The most distinctive residue of this site is also one of the smallest: an alanine near the start of a target helix, just after a loop that carries an asparagine and a cysteine. Its side chain offers little to hold, but the backbone around it can form hydrogen bonds. The target is a STAS/SEC14 domain-containing protein from bacteria, and the binder is a designed protein of 89 residues.

Target sequence: MKFEEHGIFEVKVEGRLLLVEATGPFNEELINQYQSALKSCINTLQGSSWNQVITLHDMSLFTPEAEQALTHSLIERHNKGLESCGVVIGDVNCKALVSAQMSRCYQKANVKHKYFTTLEEAKAWLG

Starting binder sequence: GNGLTKAEENMNDEELDVRAQELAEEILKVAYAKGVPFLETVGVIRSFFENKKLSSKTKIVKIKRYIERLKKIPPDEPVEDILKRVMRE

Folding the sequences together gives this model.
Amino acid sequence: MKFEEHGIFEVKVEGRLLLVEATGPFNEELINQYQSALKSCINTLQGSSWNQVITLHDMSLFTPEAEQALTHSLIERHNKGLESCGVVIGDVNCKALVSAQMSRCYQKANVKHKYFTTLEEAKAWLG
Amino acid sequence: GNGLTKAEENMNDEELDVRAQELAEEILKVAYAKGVPFLETVGVIRSFFENKKLSSKTKIVKIKRYIERLKKIPPDEPVEDILKRVMRE
Repeated sequence: MKFEEHGIFEVKVEGRLLLVEATGPFNEELINQYQSALKSCINTLQGSSWNQVITLHDMSLFTPEAEQALTHSLIERHNKGLESCGVVIGDVNCKALVSAQMSRCYQKANVKHKYFTTLEEAKAWLG
Repeated sequence: GNGLTKAEENMNDEELDVRAQELAEEILKVAYAKGVPFLETVGVIRSFFENKKLSSKTKIVKIKRYIERLKKIPPDEPVEDILKRVMRE
């Protein structure tokens, strides 16, 4: 799903793992659409614990409202069984800034998280 | 400020890049408060970090100068004029 010069995302389920590909930048509208697209994946996964890997690309920066929307989305996912999220930032510009924004969201939602260069490393961490 | 602090003068390139990104978050906050469109602010930040001709120390100085110029713009000024003035000065 694509908006003007803002980011895109792609989601799928692989076993007990939610896999997300996302390219920023992100505004609130995009995060809300992401959450809507996740509904069927979450319904499939809820009922027991599951994990997520998100791969970020390019300038994956968030507006303040997008950070707030992402935090609320993560709280909902945590309540529905999300335990840990591997965050792949090998292809991200401004990694320190992006990870600071993301960490605030994960910390507020009480979701465990760790940053990786590659998808393979993130999957290995989650077992 | 408009120059390097003593701490910044003693940082290695990796530390300076992290410092520059901390300052880039200040750009996001100030520009957002001034009503600058987010995609334009992201573009400005991209230009600082993708310019291979800028040393890490020069990047920090330029980002600080940009922040100072943004802060001086009156809150009632049209967004288009804000961008033209900041980029010109």

The structures and the binding outcomes described here are all computational predictions: the interfaces were generated by a model, and the effects on binding were scored from them. Nothing was measured, and whether any of these designs binds is unknown.

The alanine is Ala96. In the starting model, the binder's Gln21 packed on Cys94 and Ala96 and hydrogen-bonded to the backbone of Lys95, Ala96 and Leu97, while Val18 lay against Ala96. These residues belong to the binder's helix 2, as do Glu25, which paired with the target's Arg104, and Tyr32, which reached Pro64 and Glu65. Helix 3 supplied a greasier surface: Phe38, Leu39, Val42 and Ile45 lay against Pro25, Met59, Leu61 and their neighbors, Arg46 paired with Asp58, and Phe49 met Cys94.

Each step altered the parent sequence, meaning the best version so far. A variant that came out ahead became the new parent; any other was set aside.

The first step was Ile45 to Asp, on helix 3. The variant was far inferior by the score. In the parent sequence Ile45 packed on the target's Met59, whereas the model of the variant was too uncertain for its contacts to be read. A likely reason is that a charged side chain is a poor partner for the nonpolar Met59.

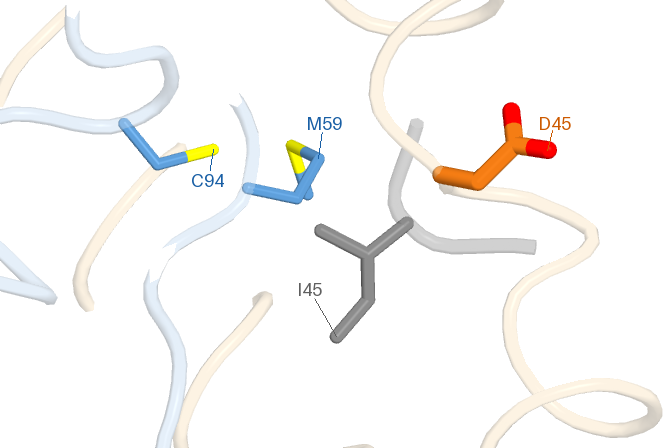
Ile45 to Asp, laid onto the parent pose near Met59 and Cys94, with the old side chain gray, the new one orange and the target's residues blue. In every panel, a dashed line is a polar contact in that particular model; only those that persist from model to model count as bonds in the text.

The next step combined Tyr32 to Ala on helix 2 with Leu39 to Gly on helix 3. The predicted effect was negative, though not among the most severe. Tyr32 had packed on Pro64 and Glu65 and hydrogen-bonded to Glu65; Ala32 kept no lasting contact. Leu39 had covered Glu5 and Pro25, and Gly39 only grazed Glu5. Val18 also lost its packing on Ala96. Both substitutions removed most of a side chain, which probably cost contact area, but the pair cannot show which loss mattered more.

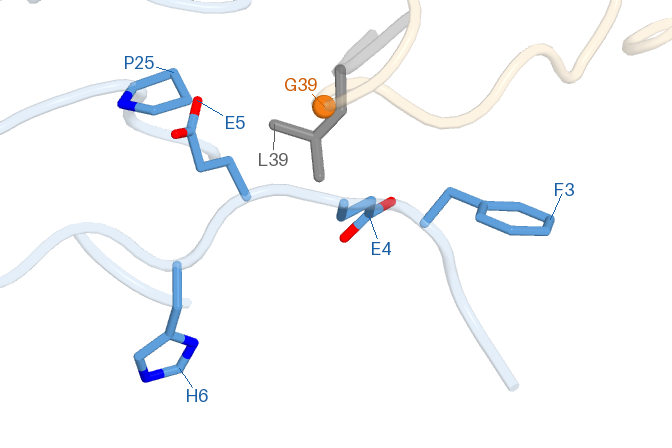
Leu39 to Gly, beside the target's Phe3, Glu4, Glu5, His6 and Pro25.

Two helix 2 residues changed together in the following step: Val18 to Met and Gln21 to Lys. The double variant fell far behind in the prediction. Val18 had packed on Ala96, and Gln21 had combined packing on Cys94 and Ala96 with its hydrogen bonds to the backbone of residues 95 to 97. The variant gave no reliable placement, so its own contacts are unknown. Lys21 would bring a positive charge close to the target's Lys95, a plausible source of trouble, though Met18 may have contributed.

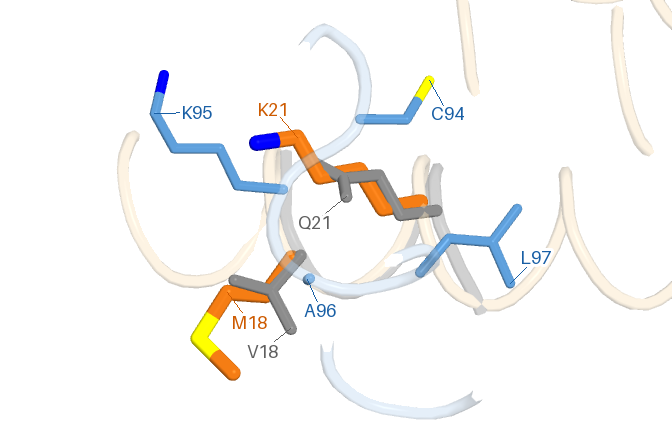
Val18 to Met and Gln21 to Lys, laid onto the parent pose near Cys94, Lys95, Ala96 and Leu97.

Glu25 to Pro, on helix 2, was then paired with Arg46 to Met, on helix 3. By the score this was greatly inferior. Glu25 had packed on Leu97 and formed a salt bridge with Arg104, despite sitting near the like-charged Glu67; Arg46 had touched Met59 and formed a salt bridge with Asp58. No trustworthy interface was modelled for the variant. Both substitutions removed a charge that had an opposite partner on the target, which may explain the result, though the two losses cannot be told apart.

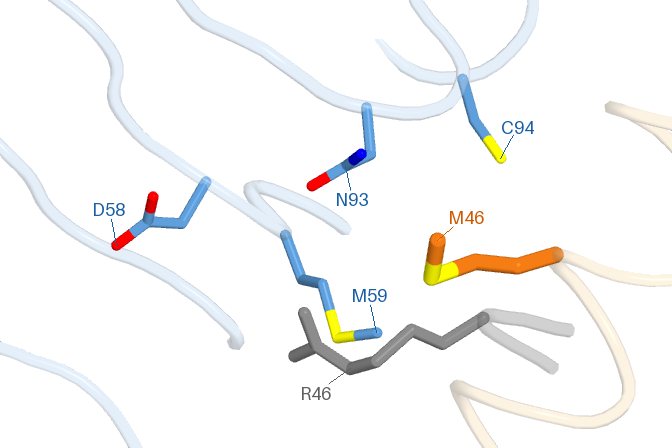
Arg46 to Met, near the target's Asp58, Met59, Asn93 and Cys94.

Another helix 2 pair followed, Gln21 to Thr with Glu25 to Tyr. The predicted effect was strongly negative. Gln21's hydrogen bonds to the target backbone and Glu25's salt bridge with Arg104 were both at stake, and the model offered no dependable view of what replaced them. Thr21 is shorter than glutamine and Tyr25 carries no negative charge for Arg104, so either could have weakened the interface. The step does not separate them.

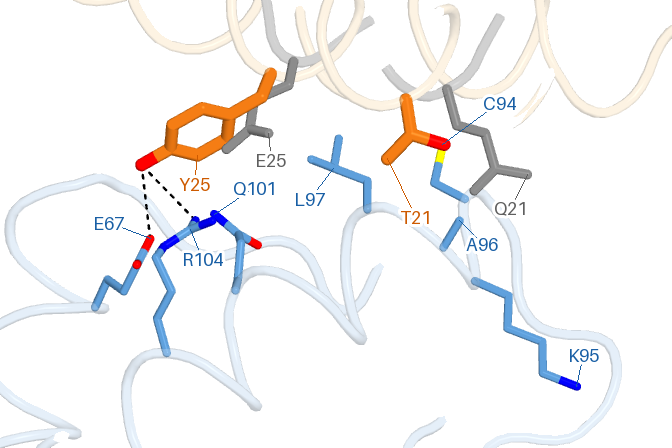
Gln21 to Thr and Glu25 to Tyr, near Glu67, Cys94, Lys95, Ala96, Leu97, Gln101 and Arg104 of the target.

Position 25 changed again, to Trp, this time alongside Tyr32 to Ser. The variant came out behind in the prediction, by a clear but not extreme margin. Trp25 packed on Pro64 and Leu97 but gave up the salt bridge with Arg104, and Ser32 made only slight contact with Glu65, where Tyr32 had packed and hydrogen-bonded. The whole pose moved. Leu28 gained packing on Leu61, and Phe38 exchanged Leu61 and Phe62 for Phe26 and Asn27, while Val18 lost Ala96. The new aromatic surface apparently did not make up for the lost polar contacts, though the shift prevents a clean assignment.

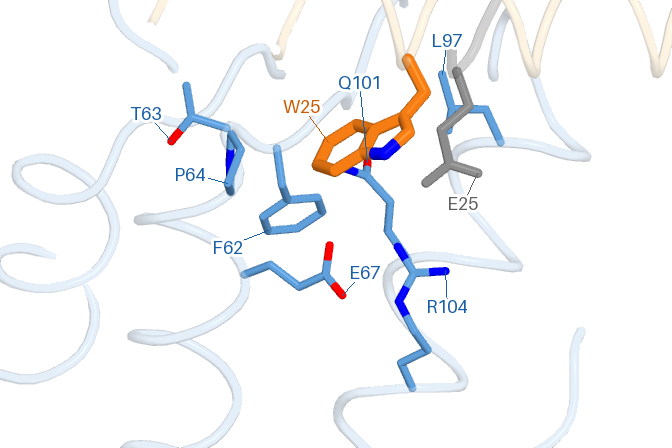
Glu25 to Trp, near the target's Phe62, Thr63, Pro64, Glu67, Leu97, Gln101 and Arg104.

Ala24 to Glu was tested alone on helix 2. It proved far inferior by the score. Ala24 had only brushed Leu97, yet the variant could not be placed with confidence. A larger, charged side chain was probably unwelcome beside a nonpolar leucine; a position with little contact of its own can still be sensitive to what is put there.

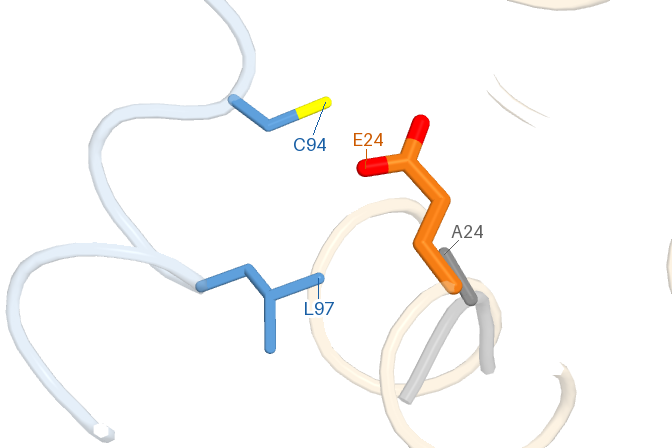
Ala24 to Glu, laid onto the parent pose near Cys94 and Leu97.

Helix 3 was next, with Arg46 to Lys and Phe49 to Tyr. Together they had a strongly negative predicted effect. Arg46 had held Asp58 and packed on Met59, and Phe49 had met Cys94; the variant's contacts could not be read with any assurance. Lysine keeps the positive charge, so simple charge loss does not account for the result, and the pair alone leaves the cause open.

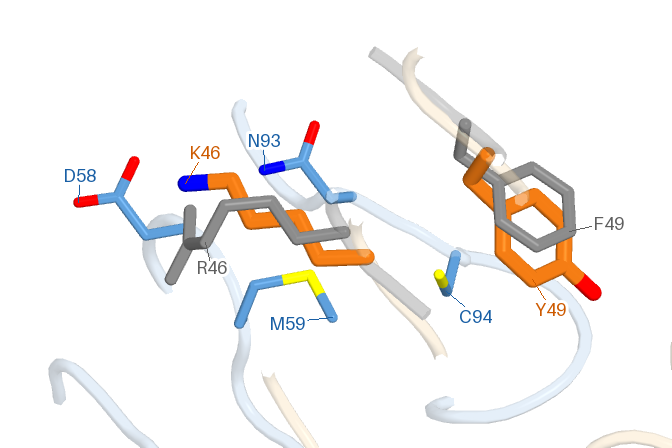
Arg46 to Lys and Phe49 to Tyr, near Asp58, Met59, Asn93 and Cys94.

Phe49 to Tyr was then tried without a companion. It, too, finished far behind in the prediction. Tyr49 still packed on Cys94, and the only recorded loss was Val18's packing on Ala96. The added hydroxyl group, which brings both size and polarity, may have suited this spot poorly, although the contacts hardly explain so large a drop. The result also means that the preceding failure need not be charged to Lys46.

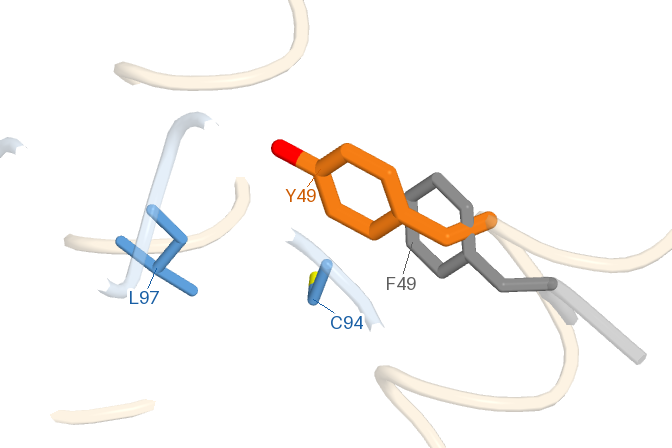
Phe49 to Tyr, near the target's Cys94 and Leu97.

Leu28 to Val, on helix 2, came together with Phe38 to Leu, on helix 3. The score placed the variant far below the parent sequence. Val28 packed on Leu97, where Leu28 had made only light contact with Leu97 and Gln101. Leu38 kept Pro25 and Thr63 but lost Leu61 and Phe62, both of which Phe38 had covered. Elsewhere, Val18 lost Ala96 and Gln21 lost its hydrogen bond to the backbone of Leu97. The smaller, non-aromatic side chain at 38 probably filled its greasy surroundings less well, but Val28 was not tested separately.

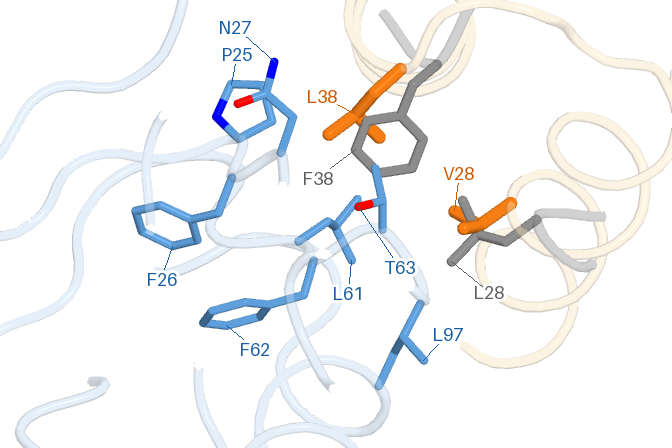
Leu28 to Val and Phe38 to Leu, near Pro25, Phe26, Asn27, Leu61, Phe62, Thr63 and Leu97.

The next step joined two helix 2 substitutions, Gln21 to Asp and Tyr32 to Arg. The pair was superior by the score and became the new parent sequence. Asp21 still packed on Cys94 and Ala96 and hydrogen-bonded to the backbone of Lys95 and Ala96, giving up only the bond at Leu97. Arg32 still lay against Pro64 and now formed a salt bridge with Glu65 in place of tyrosine's hydrogen bond. Val18 lost Ala96 and Leu39 lost Pro25, so the gain did not come from more packing. Each new charge lay near an opposite one, Lys95 or Glu65, which probably helped; how the benefit divides is unknown.

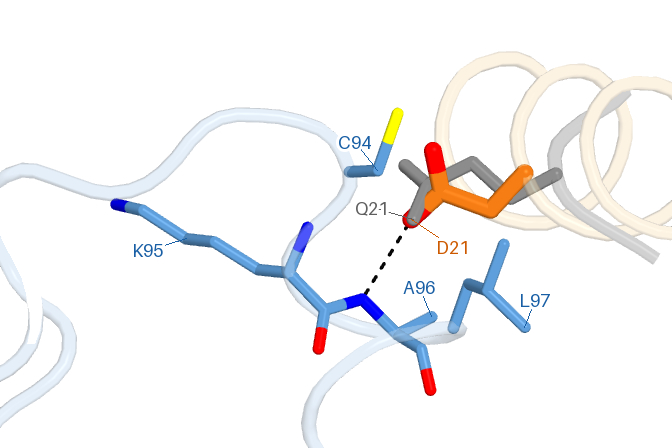
Gln21 to Asp, near the target's Cys94, Lys95, Ala96 and Leu97.

From this new parent, Arg32 to Val was combined with Phe49 to Leu on helix 3. The variant was far inferior in the prediction. Val32 made only light contact with Thr63 and Glu65, losing the salt bridge, and Leu49 merely touched Cys94. Asp21 lost its packing on Cys94 and Ala96 and its hydrogen bond to Ala96's backbone. New packing by Leu39 on Pro25 and Val42 on Leu61 did not offset this. The missing charge opposite Glu65 is one likely factor, but Leu49 changed at the same time.

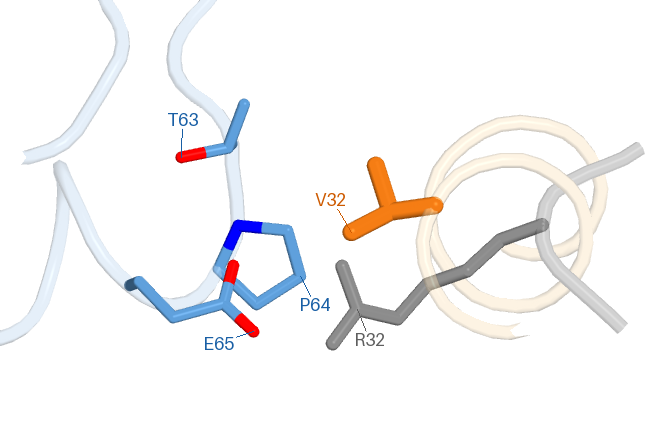
Arg32 to Val, near the target's Thr63, Pro64 and Glu65.

Arg32 to Asn was a single substitution at the same helix 2 position. Its predicted effect was again strongly negative. Arg32's packing on Pro64 and salt bridge with Glu65 both vanished, and Asn32 held no steady contact. Asparagine is polar but shorter and uncharged, which suggests that polarity alone was not enough opposite Glu65.

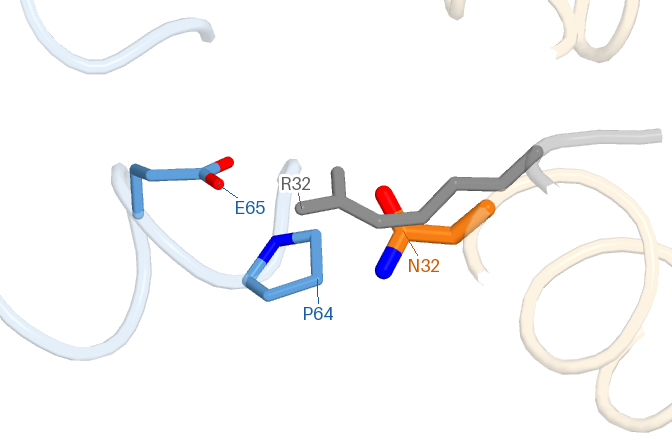
Arg32 to Asn, near the target's Pro64 and Glu65.

Leu39 to Gly returned on helix 3, now with Asp76 to Asn in a loop. This pair came out behind the parent sequence, plainly though not drastically. Leu39 had packed on Glu5, while Gly39 made only faint contact with Phe3 and Glu5. Residue 76 had no steady target contact before or after. The lost leucine side chain is therefore the likelier cause, though the step did not isolate it.

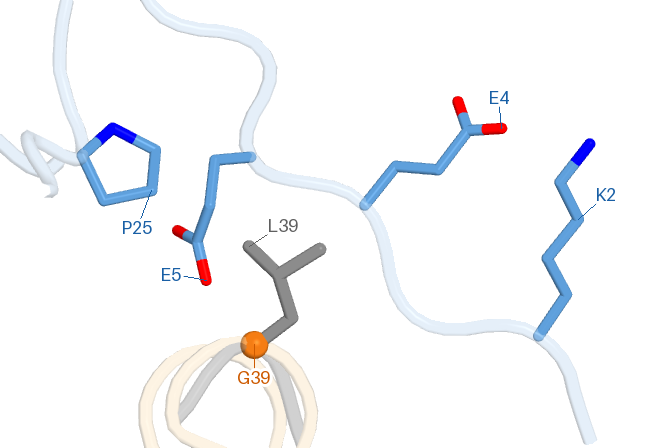
Leu39 to Gly, near the target's Lys2, Glu4, Glu5 and Pro25.

Val18 to Ile, on helix 2, was tested alone. The prediction was essentially unchanged, and the parent sequence stayed. Val18 no longer had a steady contact in this parent, and Ile18 only skimmed Ala96. The two side chains are similar in size and greasiness, which fits the neutral result.

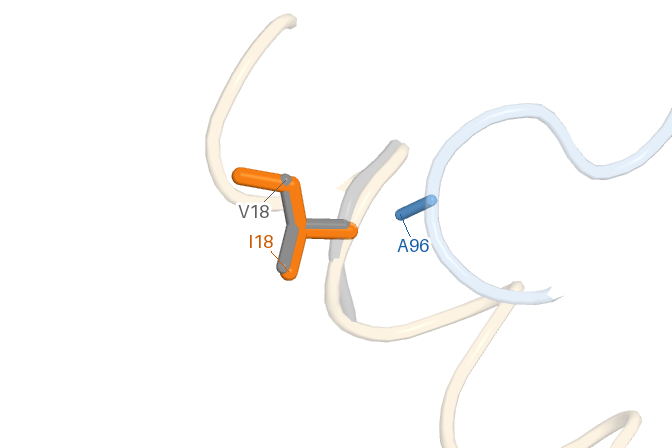
Val18 to Ile, near the target's Ala96.

Phe49 to Ala, on helix 3, was also a single substitution. It came out ahead in the prediction and was carried forward. Phe49 had packed on Cys94, whereas Ala49 scarcely reached it, so the score improved even as a contact shrank. The likeliest inference is that a bulky ring was not well accommodated here and a small residue was easier to fit.

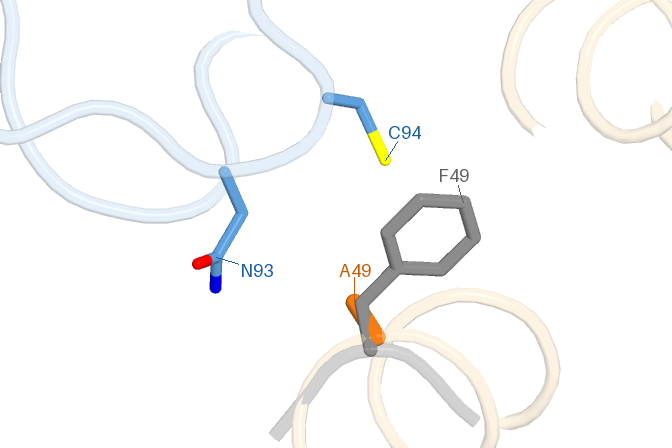
Phe49 to Ala, near the target's Asn93 and Cys94.

Ala24 to Val followed on helix 2. It scored about level with its parent and was not adopted. Val24 packed on Cys94 and Leu97, where Ala24 had only brushed Leu97. The extra nonpolar contact was evidently tolerated but brought no predicted benefit.

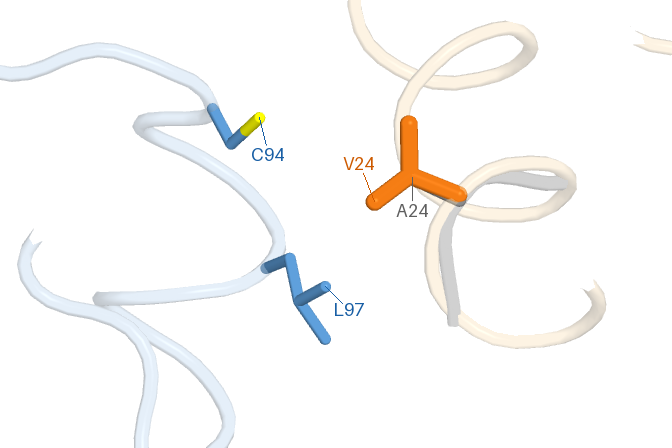
Ala24 to Val, near the target's Cys94 and Leu97.

Glu25 to Tyr was next paired with Phe38 to Val. By the score the double variant was much inferior. Glu25 had packed on Leu97 and paired with Arg104, and Phe38 had covered Pro25, Leu61, Phe62 and Thr63; no dependable pose emerged to show what replaced them. Loss of a matched charge and loss of an aromatic ring are both reasonable suspects, and the step cannot choose between them.

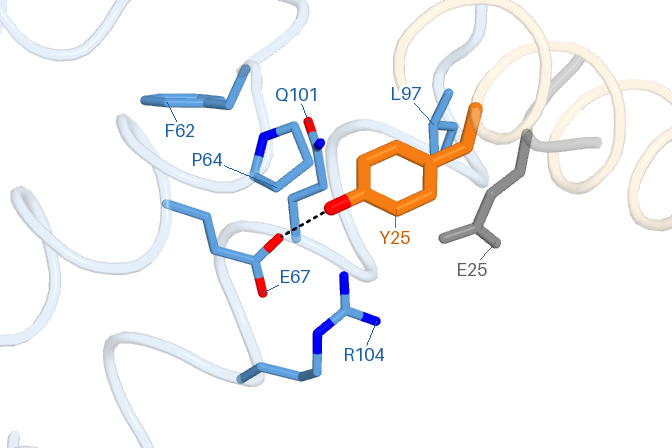
Glu25 to Tyr, near Phe62, Pro64, Glu67, Leu97, Gln101 and Arg104 of the target.

Thr58 to Glu, on helix 4, was made together with Ile73 to Lys, in a loop. The pair was superior by the score and became the parent sequence. Neither position had a steady target contact before or after. Elsewhere, Val44 gained packing on Met1 and Glu50 gained a hydrogen bond to Asn93. Nothing in the contacts ties these gains directly to the two substitutions, so the cause remains open.

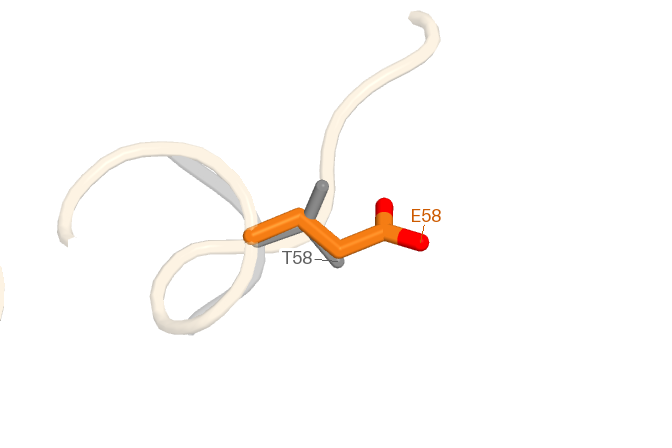
Thr58 to Glu, at a position with no target residue close enough to be drawn.

That variant was the overall best, with Asp21, Arg32, Ala49, Glu58 and Lys73, and its predicted binding was far superior to that of the starting design.

Final binder sequence: GNGLTKAEENMNDEELDVRADELAEEILKVARAKGVPFLETVGVIRSFAENKKLSSKEKIVKIKRYIERLKKKPPDEPVEDILKRVMRE

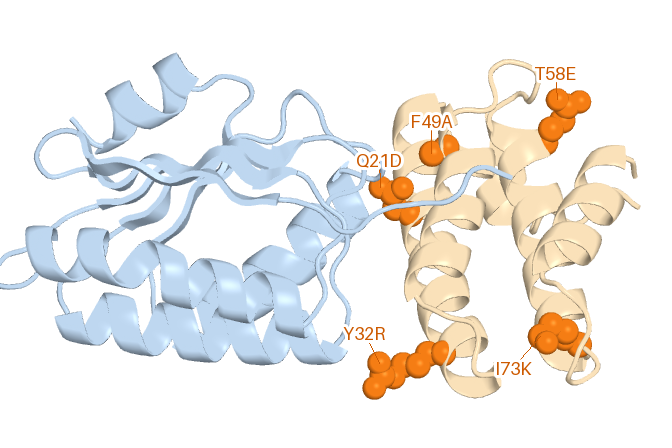
The whole final complex, with the target pale blue, the binder pale orange, and the side chains that differ from the starting design shown as orange spheres.

What the predictions favor is a binder with two distinct faces. Helix 2 should bring matched polarity. At 21, a side chain that can hydrogen-bond to the backbone of residues 95 to 97 is preferred; aspartate did well and lysine and threonine poorly, though always alongside another substitution. Glutamate at 25 is worth keeping for Arg104, since proline, tyrosine and tryptophan all appeared in losing pairs. Arginine at 32 suits Glu65, and the lone asparagine variant gives that lesson firmer support. Valine or isoleucine serves at 18, and position 24 should stay small and nonpolar, without a charge.

Helix 3 should bring a nonpolar surface. Phenylalanine at 38 covers Pro25, Leu61, Phe62 and Thr63, and its smaller replacements fared badly, if never alone. Leucine at 39 appears useful near the target's Glu4, Glu5 and His6. Isoleucine at 45 belongs against Met59 and Leu61, and aspartate should be avoided there. Arginine at 46 can pair with Glu4 and Asp58, but its replacements were never isolated. Position 49, facing Cys94, is the exception to filling space: alanine was favored over phenylalanine, and tyrosine was strongly disfavored. More contact is therefore not always better, and substitutions without target contacts of their own, such as those at 58 and 73, can matter in the prediction for reasons the contacts do not reveal.